# Tuning a nanobody against a MoaD family protein

The starting design was a 116-residue nanobody (VHH) with no settled way of sitting on its target: prediction could not place it reliably. That target was a MoaD family protein from Eubacteriales Family XIII. Incertae Sedis, and the sequence used may be one domain of it.

Target sequence: MKIKYFAYYRQDTGRKSEELDLAPLTVLELLRYLGQRYGKRFSDRILYRGGEDINHQVIVLLNGRNIDFLQGNETIVQREDEVLLFPRIAGG

Starting nanobody: QVQLVESGGGLVQPGGRLRLSCAASGFTSTVAYMQWYRQSPGTERELVAAIFIGGGKPDYGDSVKGRFTISRDNAKTTVYLEMNSLKPEDTATYYCSALDEDEEYWGRGTQVTVSS

This is the structural model for those sequences.
């Protein structure tokens, strides 16, 4: 699966994108994996309540679709999928 | 720099129709994920519809599926929300949002009121 990082998530991870060889998993499970991979600062930005939930500040697109139109946290990411992570920046 | 301006809101009777517009300017990127949100007082924002400027199928929230249509113009500078079979529950401030490579942008909103 391919993960793309946007805005200050690029600084948190030190990269614009990466390819991961993971078995299919939920979006929430994927973000927990990424949080452990890149440390507490990134984990706190993308996760809520110690990893029980996705942080409302992150926008997740799966193959160009916002997961809020899918199954949210429980949306399944396949090996061939592309996941985009955007931070919500303070809105008007 | 980037500005989003919503228009087309108003007062309409149940069963009526409205067309909202979101005019975008100041983008330096050709890739944007355009979204419509709505919010009534005392509620959380609800994602209503979304479309990629670069292509792909539009998406809709369950509460509006079959009644609302999101589209874009050929120049990809304006996104529309055609709202049919309007209900009192659709009463809200409607916001346009754009995600580009670096930022999330918001408009100021346009009011839609559905009342008999």
């Amino acid at each position: 699966m391919k993960i793309k990082y946007f805005a200050y998530y690029r600084q948190d991870t030190g990269r614009k994108s990466e390819e991961l060889d993971l078995a299919p998993l939920t979006v929430l499970e994927l973000l927990r994996y990424l949080g452990q991979r890149y440390g507490k600062r990134f984990s706190d930005r993308i996760l809520y309540r110690g990893g029980e939930d996705i942080n409302h500040q992150v926008i997740v697109l799966l193959n160009g679709r916002n997961i809020d139109f899918l199954q949210g946290n429980e949306t399944i990411v396949q090996r061939e999928d592309e996941v985009l992570l955007f931070p919500r920046i303070a809105g008007g | 720099q980037v500005q989003l301006v919503e228009s087309g809101g108003g007062l309409v009777q149940p069963g009526g129709r409205l067309r909202l517009s979101c005019a975008a300017s100041g983008f330096t990127s050709t890739v944007a994920y355009m979204q419509w949100y709505r919010q009534s007082p005392g509620t959380e924002r609800e994602l209503v519809a979304a479309i990629f400027i670069g292509g792909g199928k539009p998406d809709y929230g369950d509460s509006v599926k079959g009644r609302f249509t999101i589209s874009r113009d050929n120049a990809k500078t304006t996104v529309y929300l055609e709202m049919n079979s309007l209900k009192p529950e659709d009463t809200a401030t409607y916001y346009c949002s754009a995600l580009d490579e670096d930022e999330e942008y918001w408009g100021r909103g346009t009011q839609v009121t559905v009342s008999s």

All structures and binding effects described here were computed, reflecting a prediction model's judgment of the interface rather than any measurement. Residues are numbered sequentially along each chain, not by an antibody scheme. Every mutation was in the nanobody, and each candidate was compared with the best design so far.

## 1. Glu103→Ala

Glu103→Ala, in CDR3, was computed to be favorable. The nanobody, previously unplaced, now adopted a defined pose with Ala103 against Ile89 in the target's C-terminal tail. A small nonpolar side chain plausibly suits an isoleucine neighbor better than a carboxylate, which is costly to shield from water. The mutation was carried forward.

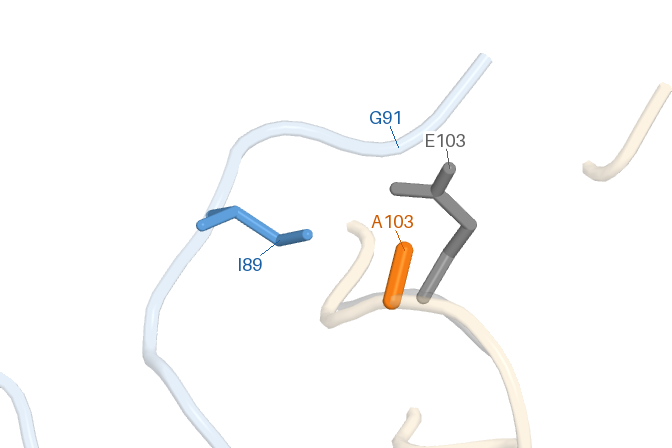
Glu103→Ala beside target Ile89 and Gly91, with the old side chain in gray, the new one in orange and the target's residues in blue. Here and below, any dashes link polar atoms that lie close in one sampled model; the text follows the consensus of the predictions, so the two can differ.

## 2. Phe52→Tyr

With Phe52→Tyr in CDR2, predicted affinity was essentially unchanged. Both rings lay against target Gly64, whose lack of a side chain lets a flat group approach the backbone. The added hydroxyl found no hydrogen-bond partner on the target and apparently did little. Phe52 stayed.

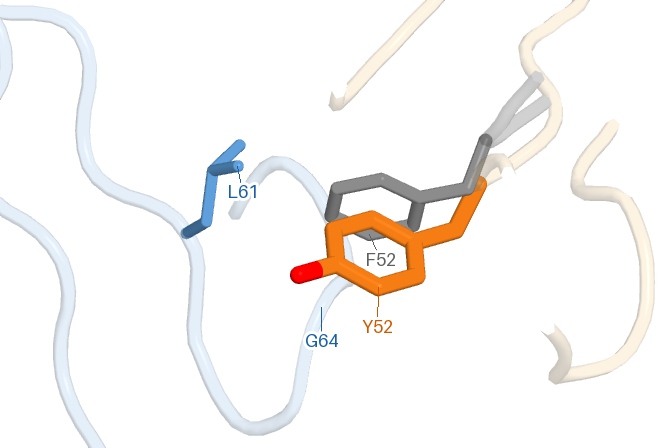
Phe52→Tyr with target Leu61 and Gly64.

## 3. Leu99→Lys

Predicted affinity decreased sharply with Leu99→Lys in CDR3. Leucine had nestled against Ile59 and Phe86, hydrophobic residues on the target's strands, whereas the lysine variant could not be placed with confidence. That patch offers nothing to compensate a buried positive charge, so the mutation probably removed an anchor for the whole pose. Leu99 was retained.

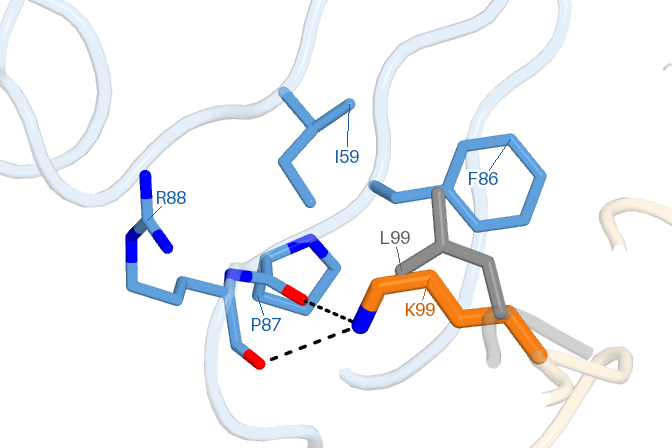
Leu99→Lys near target Ile59, Phe86, Pro87 and Arg88.

## 4. Ala50→Gln

Ala50→Gln, in CDR2, was computed to be unfavorable. The alanine methyl had touched Phe69 on a target helix; with glutamine, the pose became uncertain. The site may be too snug for a longer, polar side chain, although without a reliable structure this remained an inference. The mutation was dropped.

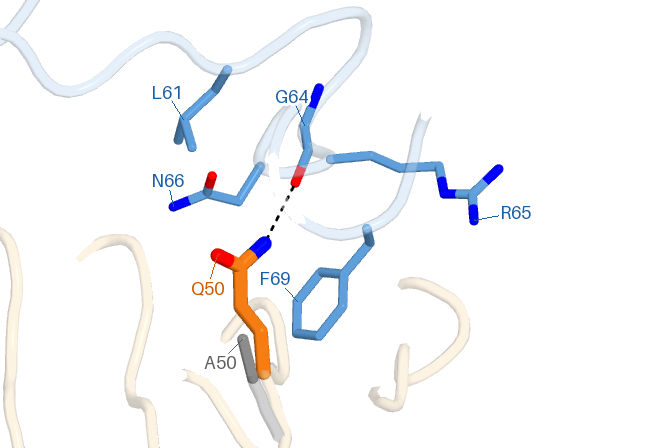
Ala50→Gln amid target Leu61, Gly64, Arg65, Asn66 and Phe69.

## 5. Ala32→Ile

Ala32→Ile in CDR1 brought a large increase in predicted affinity. Alanine had made no consistent contact with the target, while isoleucine reached the strand residues Phe6 and Phe86. The larger, branched side chain likely filled empty space over these rings, extending the hydrophobic patch that the nanobody's Leu99 already used. The best design so far now carried Ala103 and Ile32.

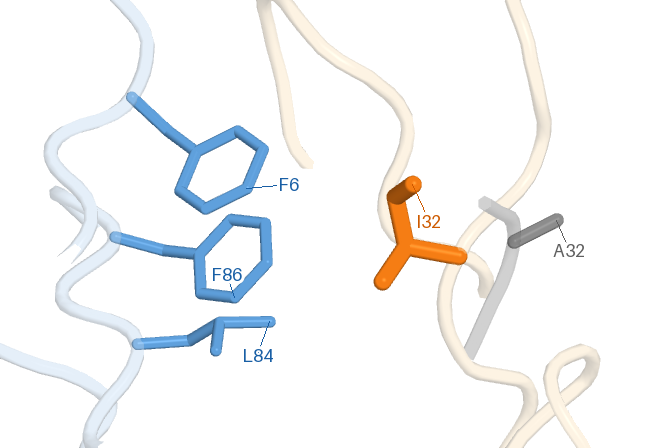
Ala32→Ile facing target Phe6, Leu84 and Phe86.

## 6. Phe52→Arg

Phe52→Arg was computed to be strongly unfavorable. In the current design, the phenylalanine covered target Leu61, Gly64 and Leu84. Arginine kept the Gly64 contact and formed a salt bridge with target Glu82, but gave up both leucines. Farther away, the nanobody's Glu104 lost its packing against target Arg88 and its backbone hydrogen bond to Ile89.

The new ion pair evidently did not repay these losses. Since tyrosine had been tolerated, the position seemed to need a ring over the nonpolar surface. Phe52 was kept.

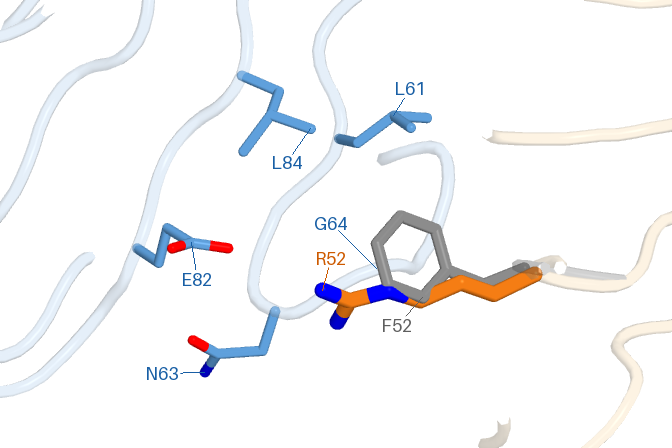
Phe52→Arg among target Leu61, Asn63, Gly64, Glu82 and Leu84.

## 7. Asp59→Glu

Predicted affinity decreased steeply with Asp59→Glu in CDR2. Either acid lay against target Arg65 and Phe69 and formed a salt bridge with Arg65, so the local contacts did not explain the drop. Elsewhere, the nanobody's Gln35 lost its hydrogen bond to target Asn66. Perhaps accommodating an extra methylene while holding the salt bridge shifted the neighboring surfaces. Asp59 remained.

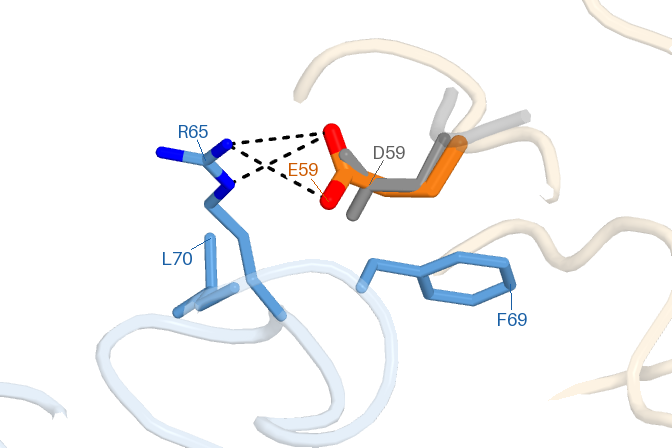
Asp59→Glu beside target Arg65, Phe69 and Leu70.

## 8. Gly54→Pro

Gly54→Pro, in CDR2, increased predicted affinity. Neither residue touched the target consistently, so direct contacts could not account for the gain. Glycine allows many backbone conformations and proline few, and the mutation may have steadied the loop that presents the nanobody's Phe52. Pro54 joined Ala103 and Ile32 in the best design so far.

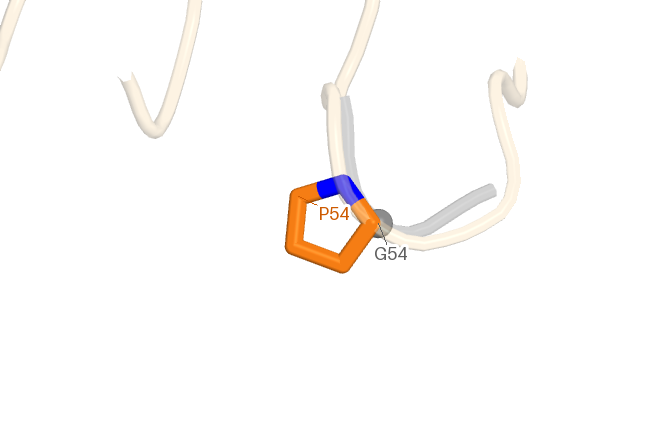
Gly54→Pro, with no target residue near enough to be drawn.

## 9. Glu104→Lys

The CDR3 mutation Glu104→Lys was computed to be highly unfavorable. Glutamate had rested against target Arg88 and formed a salt bridge with it, while its backbone hydrogen-bonded to the backbone of Ile89 and Gly91. Lysine lost all of this, touching target Ile59 instead and putting a positive charge near Arg88.

The nanobody's Tyr37 also lost its hydrogen bond to Arg88, and its Tyr105 parted from Gly91. Replacing attraction with repulsion probably loosened the hold on the whole tail. The candidate was set aside.

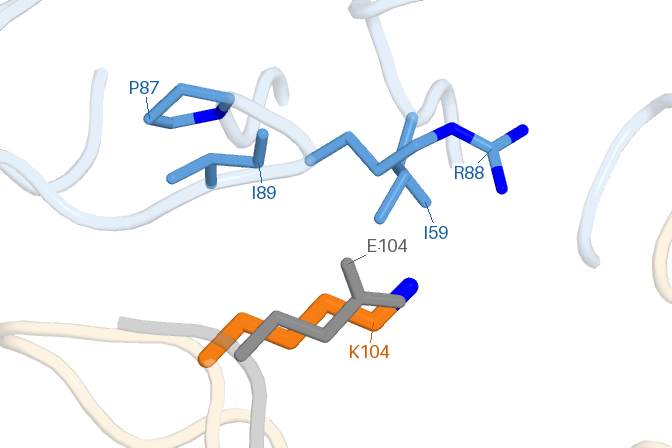
Glu104→Lys near target Ile59, Pro87, Arg88 and Ile89.

## 10. Phe52→Tyr

Phe52→Tyr, now tried with Ile32 and Pro54 present, was again computed to be about neutral. Tyrosine preserved the contacts with target Leu61 and Gly64 but not the one with Leu84. Set beside the arginine result, this suggested that an aromatic ring over Leu61 mattered more than reaching Leu84. The best design so far kept phenylalanine.

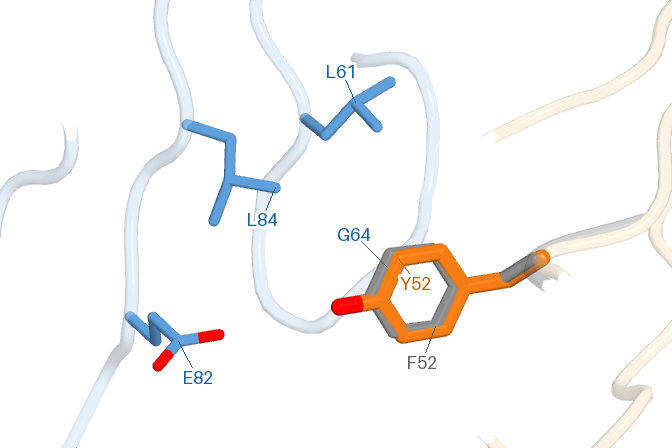
Phe52→Tyr with target Leu61, Gly64, Glu82 and Leu84.

## 11. Asp59→Glu

In the design carrying Pro54, Asp59→Glu decreased predicted affinity once more, though less severely. The salt bridge to target Arg65 and the packing against Arg65 and Phe69 again survived. This time the distant casualty was the contact between the nanobody's Ala103 and target Ile89.

Different losses in the two backgrounds left the mechanism unclear, but both results were consistent with the shorter acid fitting the overall pose better. Aspartate was retained.

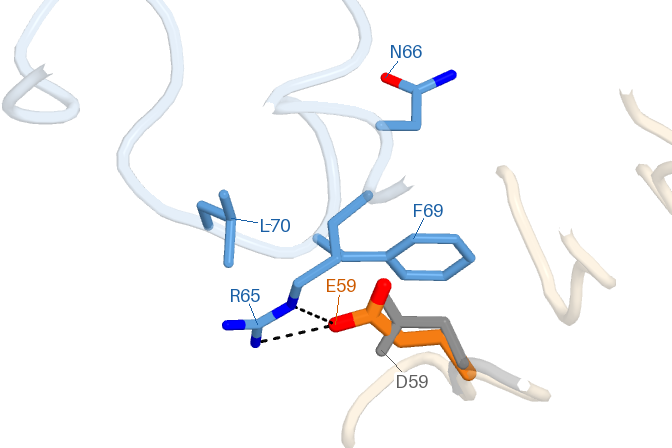
Asp59→Glu alongside target Arg65, Asn66, Phe69 and Leu70.

## 12. Gln35→His

Gln35→His, in CDR1, was computed to be unfavorable. Glutamine had hydrogen-bonded to Asn66 in a target loop, and histidine made no lasting contact in its place. Histidine can also donate and accept hydrogen bonds, but its rigid ring presumably could not match the reach and angle of the flexible amide. Gln35 stayed.

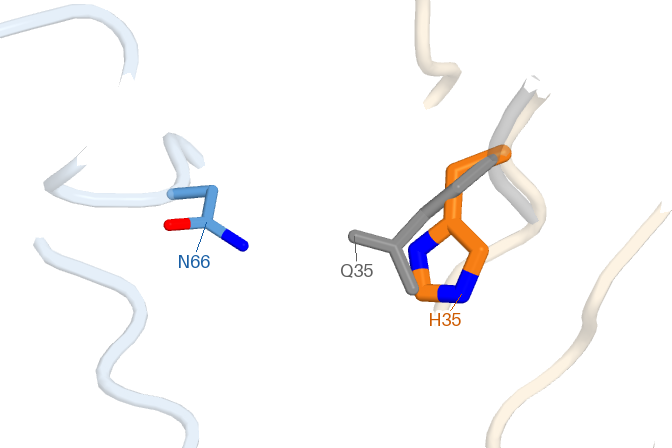
Gln35→His opposite target Asn66.

## 13. Tyr33→Arg

A large decrease in predicted affinity followed Tyr33→Arg in CDR1. Tyrosine had done double duty, lying against target Leu61 and Asn66 and hydrogen-bonding to the Asn66 backbone. With arginine, no dependable pose emerged. A flexible, charged side chain probably could not reproduce the pairing of a broad ring with a well-placed hydroxyl, and the mutation was discarded.

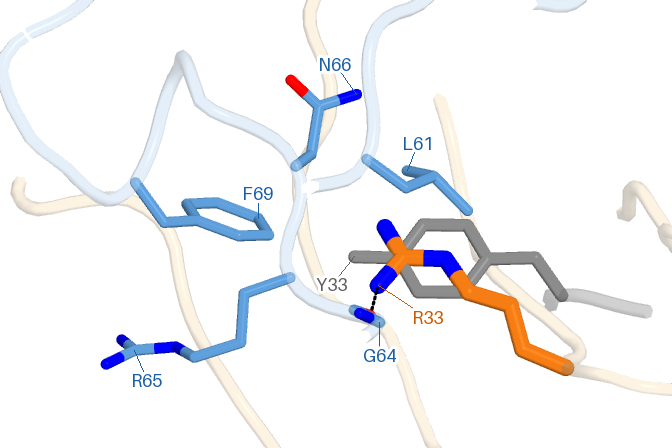
Tyr33→Arg among target Leu61, Gly64, Arg65, Asn66 and Phe69.

## 14. Ala103→Glu

Ala103→Glu, which restored the starting residue, was computed to be unfavorable. Glutamate still touched target Ile89, but the surrounding contacts rearranged. The nanobody's Glu104 lost its backbone-to-backbone hydrogen bonds with Ile89 and Gly91, and its Ile32 lost contact with target Phe6.

In exchange, Glu104 and the nanobody's Trp106 made new hydrogen bonds to the Ile89 backbone, and Trp106 met Gly91. These gains apparently fell short. Alanine's advantage may therefore lie in letting the two backbones pair closely, more than in touching Ile89 itself. Ala103 was kept.

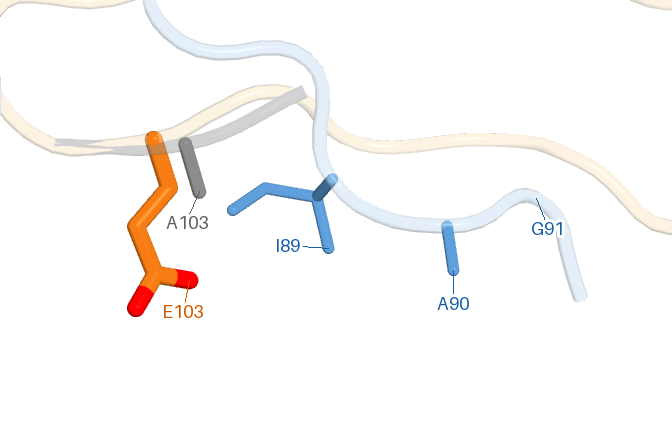
Ala103→Glu beside target Ile89, Ala90 and Gly91.

## 15. Glu104→His

Predicted affinity decreased with Glu104→His. Histidine rested against target Ile59 and Arg88, but the salt bridge and the backbone hydrogen bonds to Ile89 and Gly91 disappeared. As with lysine, the nanobody's Tyr37 lost its bond to Arg88 and its Tyr105 lost contact with Gly91.

The milder penalty fitted a mostly neutral side chain that removed the attraction without adding lysine's repulsion. Together, the variants suggested that the acid helped organize the contacts along the tail. Glu104 remained.

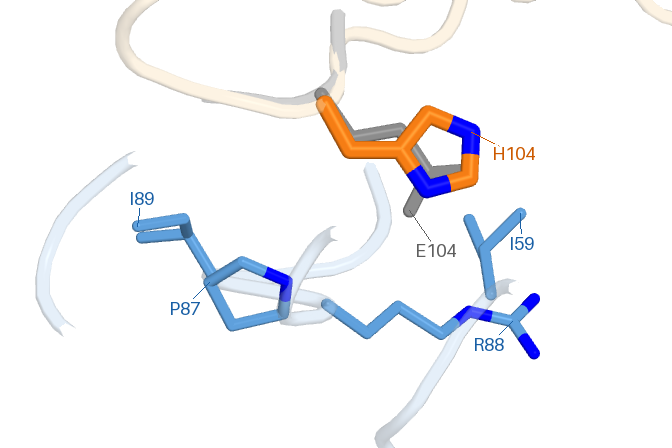
Glu104→His near target Ile59, Pro87, Arg88 and Ile89.

## 16. Ala50→Pro

Ala50→Pro was computed to be unfavorable. Proline kept the contact with target Phe69, but the nanobody's Tyr33 and Gln35 both lost their hydrogen bonds to target Asn66, and Tyr33 no longer lay against that residue. Proline's ring adds bulk and constrains the backbone, either of which could have disturbed these neighbors. With the glutamine result, this pointed to a site with little tolerance for anything beyond a methyl. The mutation was not adopted.

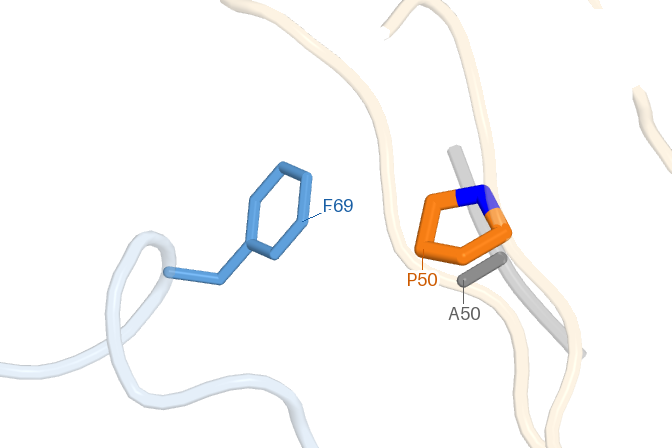
Ala50→Pro next to target Phe69.

## The resulting design

The best design overall was candidate 8, carrying Ala32→Ile + Gly54→Pro + Glu103→Ala. Its predicted affinity was far higher than that of the starting nanobody, and its interface was modelled with confidence.

Final nanobody: QVQLVESGGGLVQPGGRLRLSCAASGFTSTVIYMQWYRQSPGTERELVAAIFIPGGKPDYGDSVKGRFTISRDNAKTTVYLEMNSLKPEDTATYYCSALDEDAEYWGRGTQVTVSS

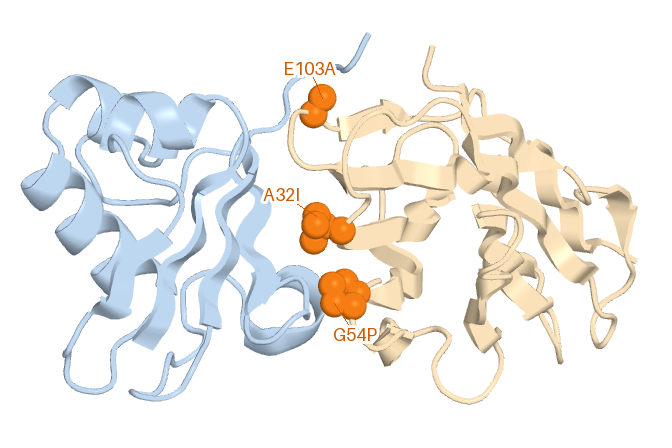
The whole final complex, with the target in pale blue, the nanobody in pale orange and the side chains that differ from the start as orange spheres.

## What this target wants from a binder

Over the target's strands, the predictions favor hydrophobic cover: Ile32 against Phe6 and Phe86, Leu99 against Ile59 and Phe86, and phenylalanine or tyrosine at position 52 against Leu61 and Gly64. Proline at position 54 is also favored, possibly for shaping CDR2.

Around target Arg65, Asn66 and Phe69, they favor an exact fit. Tyr33 and Gln35 supply hydrogen bonds to Asn66, a small Ala50 meets Phe69, and the short acid Asp59 pairs with Arg65.

Along the target's tail, they favor alanine at position 103 beside Ile89, and glutamate at 104 to pair with Arg88 while its backbone bonds to Ile89 and Gly91. The nanobody's Tyr37 and Tyr105 also contact this tail. Its Leu47 meets Asn66 and Phe69, and its Glu101 engages Phe6, Ala7 and Arg10, but none of these four positions was varied.

The predictions argue against positive charges at positions 33, 52, 99 and 104, histidine at 35 or 104, glutamine or proline at 50, and glutamate at 59 or 103. They favor judging a mutation across the whole interface, since a side chain could keep its own contacts, or even gain a salt bridge, while others were lost elsewhere.